Scientist: This site mixes greasy side chains with arginines, histidines and glutamines. How can a nanobody cover the nonpolar parts while satisfying the polar ones?

Colleague: That is the problem posed by 2-amino-4-hydroxy-6-hydroxymethyldihydropteridine diphosphokinase from a candidate division TA06 bacterium. All structures and outcomes here are computed predictions, not measurements.

Scientist: The target sequence is MDEEVAYLGLGTNIGDRLNNLIDAKSRLKSIPGIRLQKTSSVYETEPAGMSVANSFLNAAFSVMTSLSPHQLLYSLQGLESDMGRQKGMKMEPRIMDVDLLMYGSFRIQEEDLIVPHPRMHQRRFVLVPLCEIAPEAVHPVLARKVRDILLELGDEDGVRFYSEFPLKDIGER

The starting nanobody is QVQLQESGGGLVQPGGSLRLSCAASGTTEPLLVMGWYRQAPGKERELVASIWLDGDAKYAESVEGRFTISRDNVKNTLYLQMNSLKPEDTAMYYCRDDGDNSWGQGTQVTVSS

Backbone model:
């Protein structure tokens, strides 16, 4: 099966946020049919008027995948569920959000799957880390590069560099 | 938050036509992708047609050639022109903006024999 590039957005705002990102990366690398290509730095997003307790850490990954868009979505949902399995299952925010942003140049609209992500082009907390790893990627509906979309976006929330992604994988070129 | 309001449903004889409208409010920006869905009694909701911001549209096989989806990006309004209606098109029709996880209340289309 041919491989396709997919872009993922990650976000976490509860618990040990940095460790959540590290754990998500490790779990993602173990999914058959996914080869992690690039990992962005980690960014912190503080919505206007919000306390630190609601601040997100965000990152973006690029992967090569032989999974179909639905298979990829289901794998990502499984990852999110597995990371939340031990938290007591109260009505609380998800520990890790992993969004499918783009899958090649495909357009998908189904009840449970929208690609490209319908709001990625309006969100600096998505575009900043994505632009770090894929500035030349073209949004298939807007027909514009990620870097150009980011450049023209008005300031919504503060997005700032937090750290390099811990344990960068130098051995996986 | 985007709010969606459907209109244009009604009772029509087989072979007739209806035009559905869906007004989106709560945003000034055009929505990236919108769709019409329908649910007949006792059946699961199904996609009827979808359209992207640039006008690219797709249709369920059962309606292709009979239904036309369109949008007005200035008014943030989605349309469904339904021609050559059949009794099996009877359903509640819903507008959806998939980016907001919300649905309109629906508009009933009834095609009586």
């Amino acid at each position: 099966m041919d491989e396709e590039v997919a872009y993922l957005g990650l976000g976490t705002n509860i618990g040990d946020r940095l460790n959540n990102l590290i754990d998500a990366k490790s779990r993602l690398k173990s999914i058959p049919g996914i080869r992690l290509q690039k990992t962005s730095s980690v960014y912190e997003t503080e919505p206007a008027g919000m306390s630190v307790a609601n601040s997100f850490l965000n990152a973006a990954f690029s992967v090569m995948t032989s999974l179909s868009p639905h298979q990829l979505l289901y794998s990502l949902q499984g990852l999110e569920s597995d990371m939340g399995r031990q938290k007591g299952m109260k009505m609380e925010p998800r520990i890790m959000d992993v969004d499918l942003l783009m899958y090649g140049s495909f357009r998908i609209q189904e009840e449970d799957l929208i690609v490209p992500h319908p709001r990625m082009h309006q969100r600096r907390f998505v575009l900043v880390p994505l632009c770090e790893i894929a500035p030349e990627a073209v949004h298939p509906v807007l027909a514009r590069k990620v870097r150009d979309i980011l450049l023209e976006l008005g300031d919504e929330d503060g997005v700032r560099f937090y750290s390099e992604f811990p344990l960068k994988d130098i051995g996986e070129r | 938050q985007v709010q969606l309001q459907e209109s244009g449903g009604g009772l029509v004889q087989p072979g007739g036509s209806l035009r559905l409208s869906c007004a989106a409010s709560g945003t000034t920006e055009p929505l990236l992708v919108m769709g019409w869905y329908r649910q007949a009694p006792g059946k699961e909701r199904e996609l009827v047609a979808s359209i992207w911001l640039d006008g690219d549209a797709k249709y369920a096989e059962s309606v292709e050639g009979r239904f036309t989806i369109s949008r007005d990006n200035v008014k943030n309004t989605l349309y469904l022109q339904m021609n050559s209606l059949k009794p099996e098109d009877t359903a509640m029709y819903y507008c959806r903006d998939d980016g907001d996880n919300s649905w309109g209340q629906g508009t009933q289309v009834t095609v009586s024999s």

Colleague: Numbering is sequential along each chain, not by an antibody scheme. Residues we mention from 107 upward are the target's, and the rest are the binder's. Each step is compared with the parent, the best design so far.

Scientist: With p.Glu29Gly and p.Asp98Asn, would you expect a stronger or weaker binder?

Colleague: Stronger, by prediction, so this becomes the parent. Glu29 only grazes Gln122, whereas Gly29 hydrogen-bonds to it through the backbone, perhaps helped by glycine's flexibility. Asn98 keeps the hydrogen bond to Gln109 but stops packing against it and Ile114. Val33 now reaches Ile114, and Asp100 gains a salt bridge to Arg119.

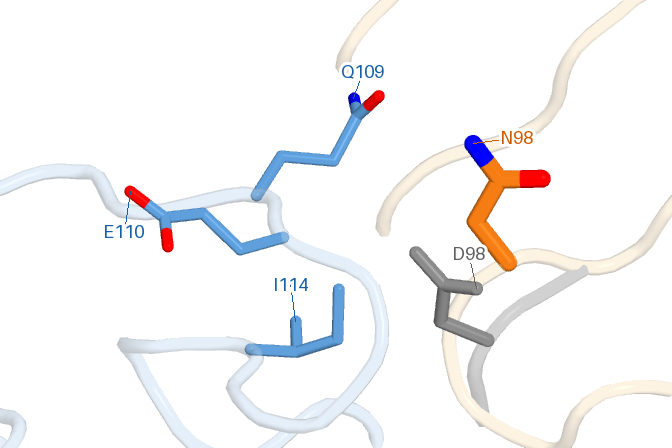
The p.Asp98Asn site near Gln109 and Ile114, with the old side chain gray, the new one orange and target residues blue. Dashes in these pictures mark polar contacts in a single prediction; the description keeps to bonds found in a majority of the models.

Scientist: After p.Pro30Ser, p.Leu32Ala and p.Asp100Glu, how well does it bind?

Colleague: Probably far less well, with no reliable pose predicted. The parent's Pro30 backbone bonds to His121 and Gln122, and Leu32 lies against Pro116, Pro118, His121 and Val141. Alanine may leave that patch uncovered, though a looser loop or disturbed Arg119 salt bridge could contribute.

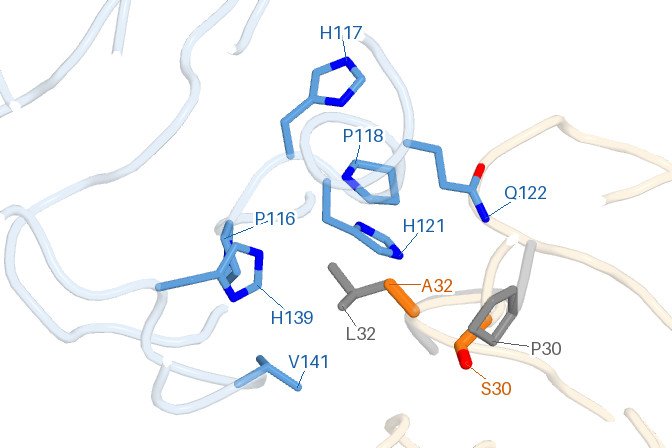
Mutations p.Leu32Ala and p.Pro30Ser near Pro118, His121 and Gln122.

Scientist: Do p.Pro30Tyr and p.Trp52Ser undermine what the parent does well?

Colleague: Yes, severely: the prediction finds no convincing complex. Trp52 spreads across Arg107, Ile108, Gln109 and Val141, a surface that serine is probably too small to cover. Tyr30's share is unknown.

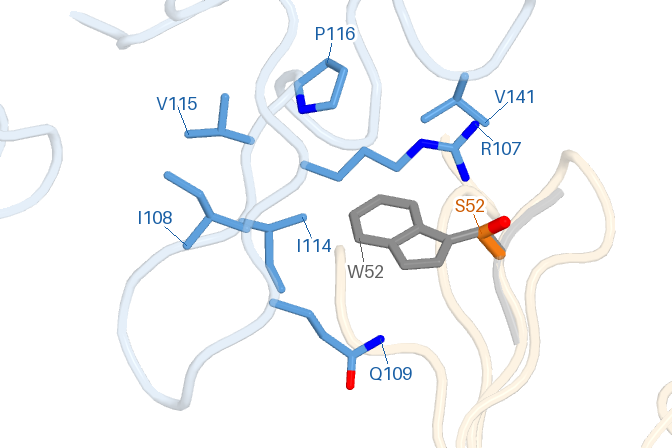
Mutation p.Trp52Ser, overlaid on the parent's pose, near Arg107, Gln109 and Val141.

Scientist: Would p.Leu32Ser with p.Asn98Trp be stronger or weaker?

Colleague: Much weaker in the model, and without a dependable pose. Serine removes leucine's hydrophobic bulk, while tryptophan may crowd Gln109 where Asn98 makes a hydrogen bond.

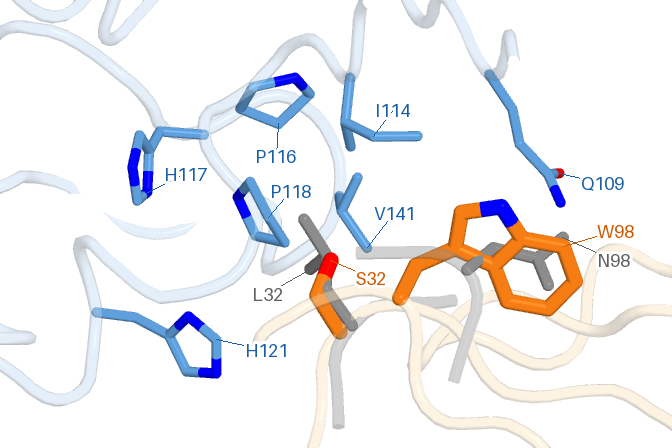
Mutations p.Leu32Ser and p.Asn98Trp near Gln109, Pro118 and Val141.

Scientist: How is binding after p.Leu32Arg and p.Trp52Phe?

Colleague: Probably far poorer, and the placement is uncertain. Arginine brings charge to the largely nonpolar patch under Leu32, and phenylalanine offers a smaller ring than Trp52. Either could matter.

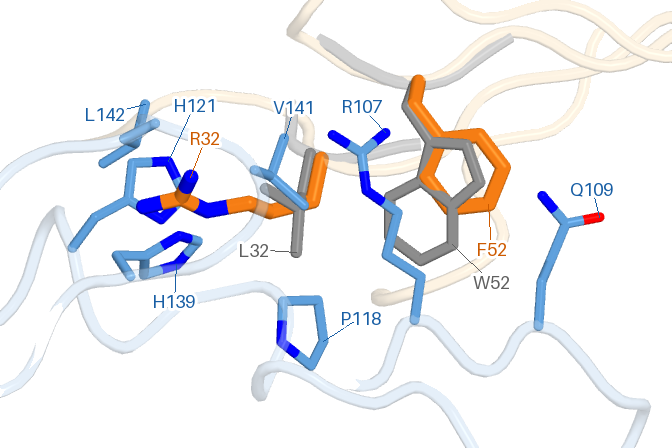
Mutations p.Leu32Arg and p.Trp52Phe, overlaid on the parent's pose, near Arg107, Pro118 and Val141.

Scientist: Do p.Trp52Tyr and p.Gly99Asn compromise the interface?

Colleague: Yes, greatly, with no trustworthy pose computed. Tyrosine may not reproduce tryptophan's broad packing. Gly99 merely brushes Ile114 and Pro118, but a side chain there might restrict the loop.

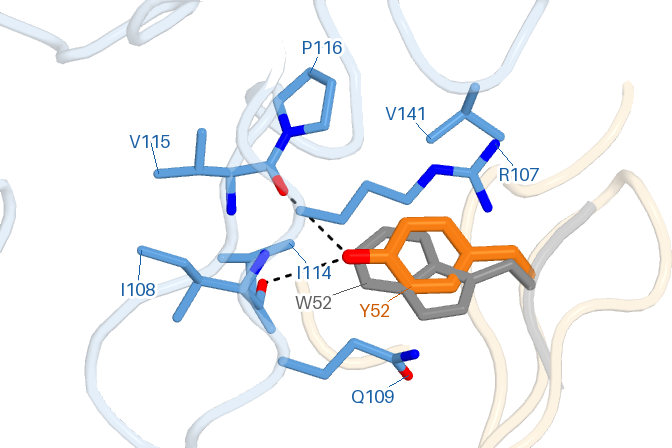
Mutation p.Trp52Tyr near Arg107, Ile108, Gln109 and Val141.

Scientist: Stronger or weaker with p.Ser50Asp and p.Asn98Gln?

Colleague: Predicted weaker. Both positions still hydrogen-bond to Gln109, and Asp50 also packs against it, but Val33 loses its contact there. The larger side chains may disturb the fit around that glutamine.

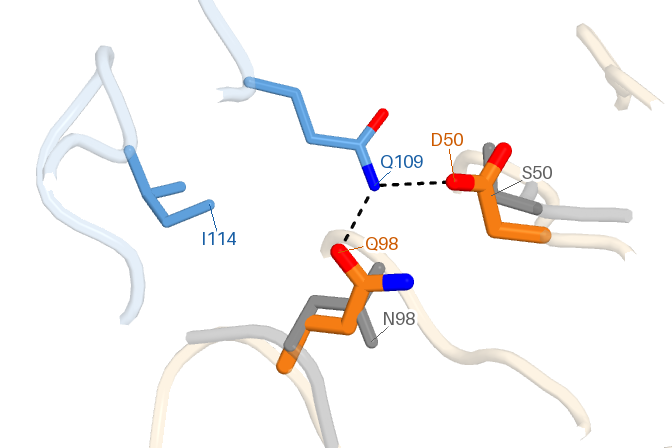
Mutations p.Asn98Gln and p.Ser50Asp near Gln109 and Ile114.

Scientist: How well does it bind after p.Thr28Asp and p.Pro30Gln?

Colleague: Probably better, and both carry forward. Gln30 preserves proline's backbone bonds to His121 and Gln122. Asp28 has no lasting contact, where threonine skims Gln122. Gly29 loses its bond to Gln122 and Val33 leaves Ile114, so the contacts do not explain the gain.

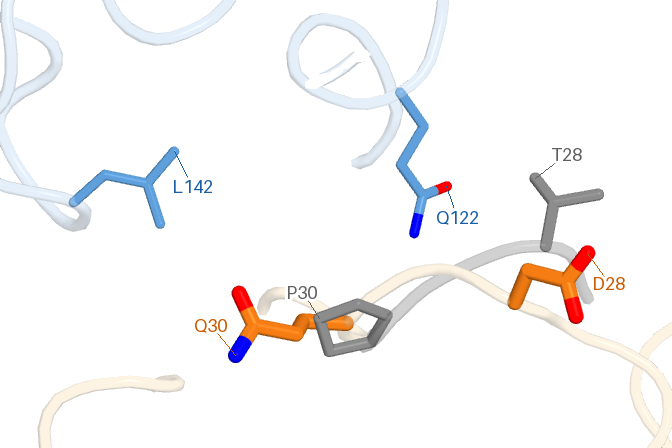
Mutations p.Pro30Gln and p.Thr28Asp near Gln122 and Leu142.

Scientist: Do p.Leu53Tyr, p.Asp56Val and p.Asn98Asp undermine the parent?

Colleague: No, they are predicted to build on it, giving a new parent. Leu53 hardly reaches Val141 or Leu142, whereas Tyr53 packs on Leu142. Val56 trades a salt bridge with Arg107 for packing against it, and the restored Asp98 still bonds to Gln109. Gln30 also settles against His121, and Lys58 gains a hydrogen bond to Gln109's backbone. Added nonpolar contact may help, but no mutation earns the credit alone.

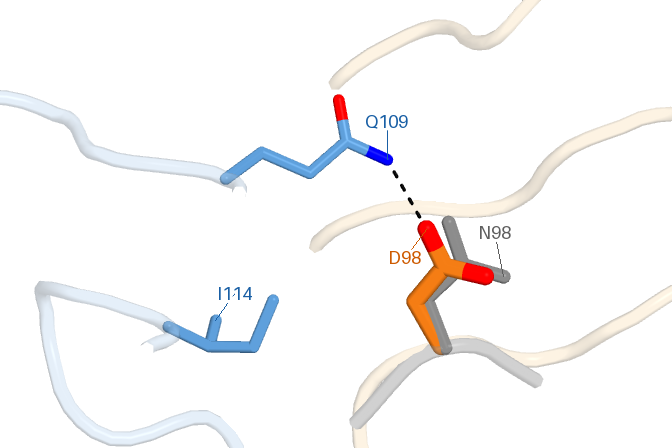
Mutation p.Asn98Asp near Gln109 and Ile114.

Scientist: Would you call p.Tyr53His, p.Asp54Arg and p.Asp98Gly stronger or weaker?

Colleague: Far weaker, as modelled, with no credible pose. Asp54 forms a salt bridge with Arg107, which arginine would likely repel. Glycine removes the side chain bonding to Gln109, and histidine may suit Leu142 less than tyrosine does.

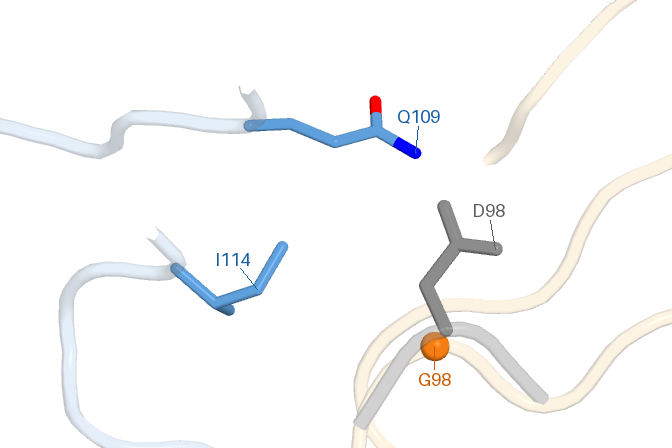
Mutation p.Asp98Gly, overlaid on the parent's pose, near Gln109 and Ile114.

Scientist: What of binding after p.Gly29Asn, p.Asp54Gly and p.Gly99Arg?

Colleague: Probably much worse, with no clear arrangement predicted. The acid facing Arg107 is gone. Gly29 only skims Gln122, and Gly99 skims Pro118 and Arg119, where another positive charge could be unwelcome.

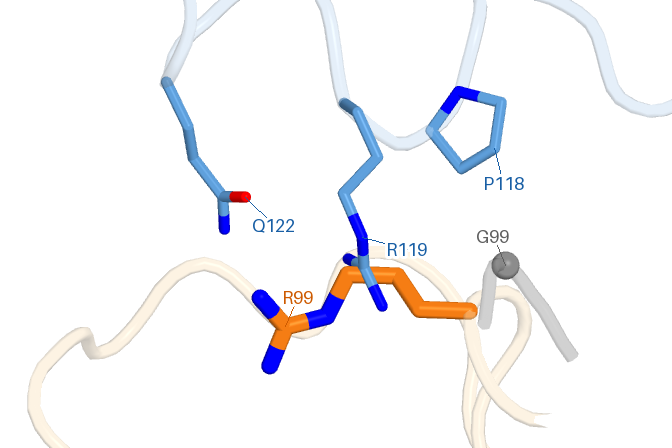
Mutation p.Gly99Arg, overlaid on the parent's pose, near Pro118, Arg119 and Gln122.

Scientist: Do p.Gly29Arg, p.Asp54Ser and p.Gly99Ser undercut the parent?

Colleague: Yes, heavily, and the computed pose is unreliable. Serine cannot replace Asp54's charge against Arg107. Both lightly touching glycines change too, so lost loop flexibility is another possible cause.

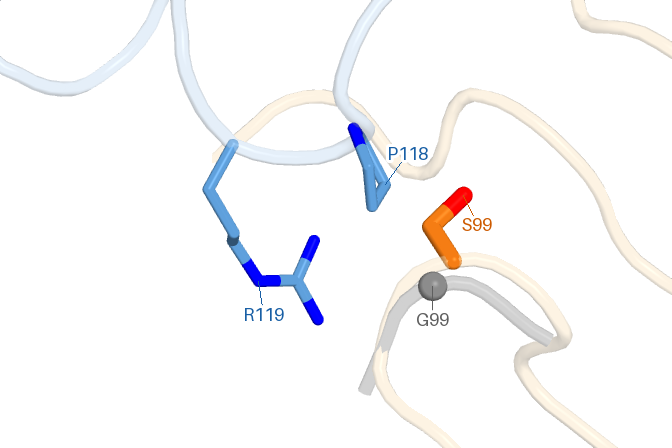
Mutation p.Gly99Ser, overlaid on the parent's pose, near Pro118 and Arg119.

Scientist: Is a binder with p.Thr27Lys and p.Leu32Lys stronger or weaker?

Colleague: Predicted far weaker, with no settled pose. Thr27 scarcely meets Gln122, whereas Leu32 now nestles among Pro118, His121, His139, Val141 and Leu142. Burying lysine's charge there is the likelier problem.

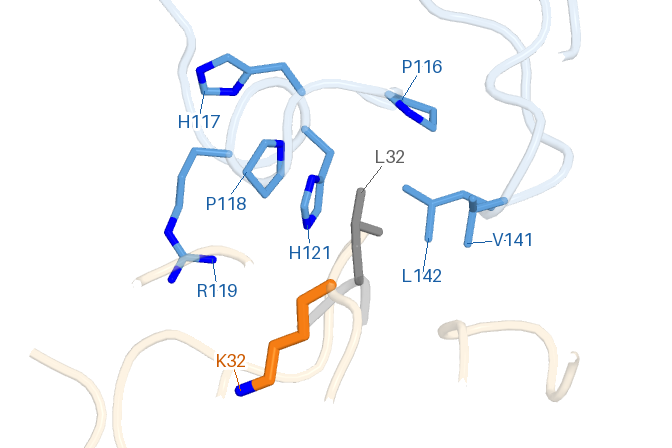
Mutation p.Leu32Lys, overlaid on the parent's pose, near Pro118, His121, Val141 and Leu142.

Scientist: After p.Leu31Glu and p.Lys58His, how does it bind?

Colleague: Probably less well. Neither residue at 31 makes a lasting contact. Histidine loses Lys58's bond to the Gln109 backbone, perhaps for lack of reach, and Gln30 loses its backbone bond to Gln122.

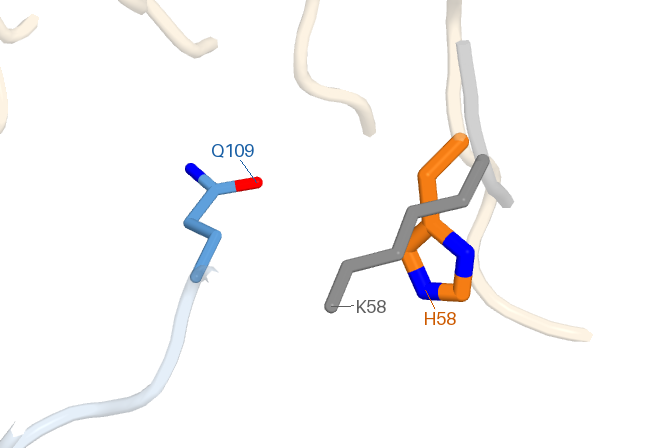
Mutation p.Lys58His near Gln109.

Scientist: Do p.Gln30Pro and p.Trp52Phe erode the parent's hold?

Colleague: Yes, by prediction. Pro30 keeps the His121 contacts and adds Leu142, but drops the bond to Gln122. Phe52 retains Arg107, Gln109 and Val141 while losing Ile108, and Asp54 gains contact with Val141. Phenylalanine can evidently support a pose, but seems to cover less surface.

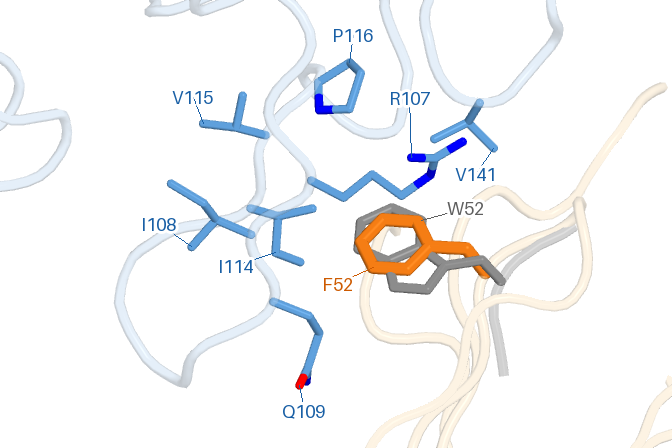
Mutation p.Trp52Phe near Arg107, Ile108, Gln109 and Val141.

Scientist: Would p.Val56Asp, p.Asp98Gln and p.Gly99Leu strengthen or weaken binding?

Colleague: Weaken it greatly, the model suggests. Asp56 regains the Arg107 salt bridge, Gln98 both bonds to and packs on Gln109, and Leu99 reaches Ile114 and Pro118. However, Lys58's bond to Gln109 disappears. The contacts hardly explain so large a drop, though the added bulk might strain the loop.

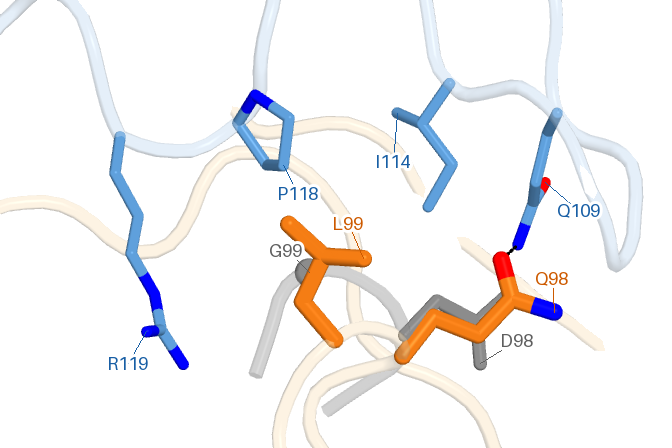
Mutations p.Gly99Leu and p.Asp98Gln near Gln109, Ile114 and Pro118.

Scientist: How does it fare after p.Ser50Leu, p.Lys58Leu and p.Asp98Met?

Colleague: It probably binds far less well. All the hydrogen bonds these positions make to Gln109 vanish. Leu50 and Met98 merely pack against it, Leu58 makes no stable contact, and Val33 and Trp52 lose touch with it. Its amide and backbone appear to need polar partners.

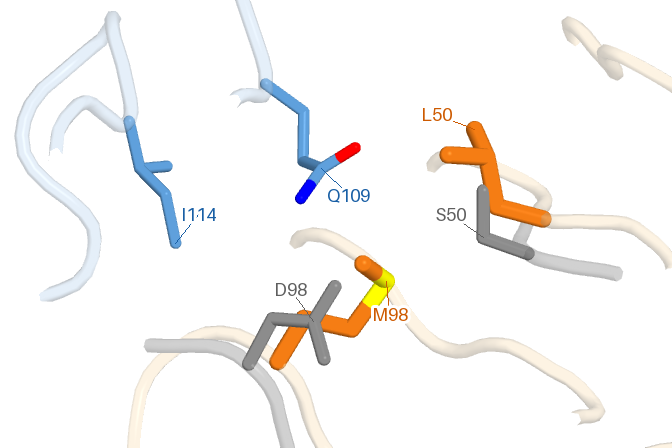
Mutations p.Asp98Met and p.Ser50Leu near Gln109 and Ile114.

Scientist: Do p.Gln30Trp, p.Lys58Tyr and p.Asp97Asn undermine the parent?

Colleague: Yes, predicted binding falls. Trp30 keeps His121 and reaches Leu142 but loses the bond to Gln122. Tyr58 gives up the Gln109 bond and only brushes Arg107. Position 97 has no regular contact either way. The extra packing apparently cannot repay the lost hydrogen bonds.

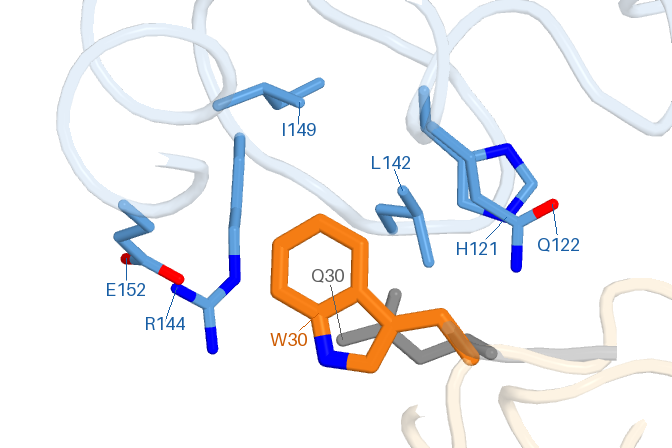
Mutation p.Gln30Trp near His121, Gln122 and Leu142.

Scientist: Which design is best overall?

Colleague: The parent from the ninth step, which differs from the start by p.Thr28Asp, p.Glu29Gly, p.Pro30Gln, p.Leu53Tyr and p.Asp56Val. It is predicted to bind far better than the start, with a confidently modelled interface.

Its sequence is QVQLQESGGGLVQPGGSLRLSCAASGTDGQLLVMGWYRQAPGKERELVASIWYDGVAKYAESVEGRFTISRDNVKNTLYLQMNSLKPEDTAMYYCRDDGDNSWGQGTQVTVSS

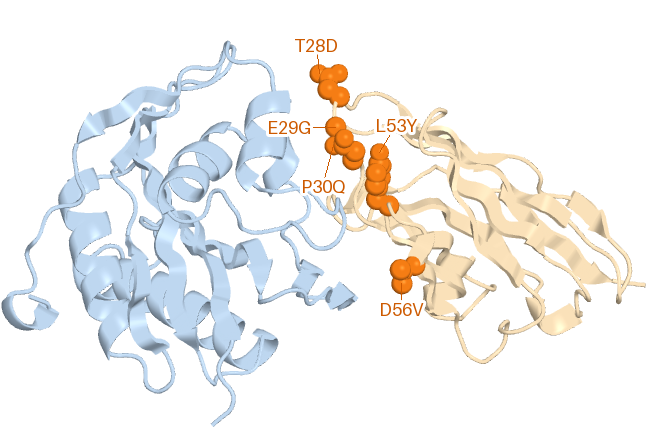
The final complex, with the target pale blue, the binder pale orange and side chains differing from the start as orange spheres.

Scientist: So what does this target want?

Colleague: The predictions favor a hydrophobic leucine at 32 against Pro118, His121 and Val141, a broad tryptophan at 52 across Arg107 to Gln109, and tyrosine at 53 on Leu142. Arg107 suits an acid at 54 with valine at 56. Gln109 suits compact polar partners, Ser50 and Asp98, with Val33 alongside and Lys58 reaching its backbone. Gln30's backbone holds His121 and Gln122.

Because the mutations come in groups, individual roles remain inferences. Still, the predictions favor keeping glycine at 99 and avoiding small or charged residues at 32, smaller side chains at 52, loss of the acid at 54, and greasy replacements for Gln109's hydrogen-bond partners.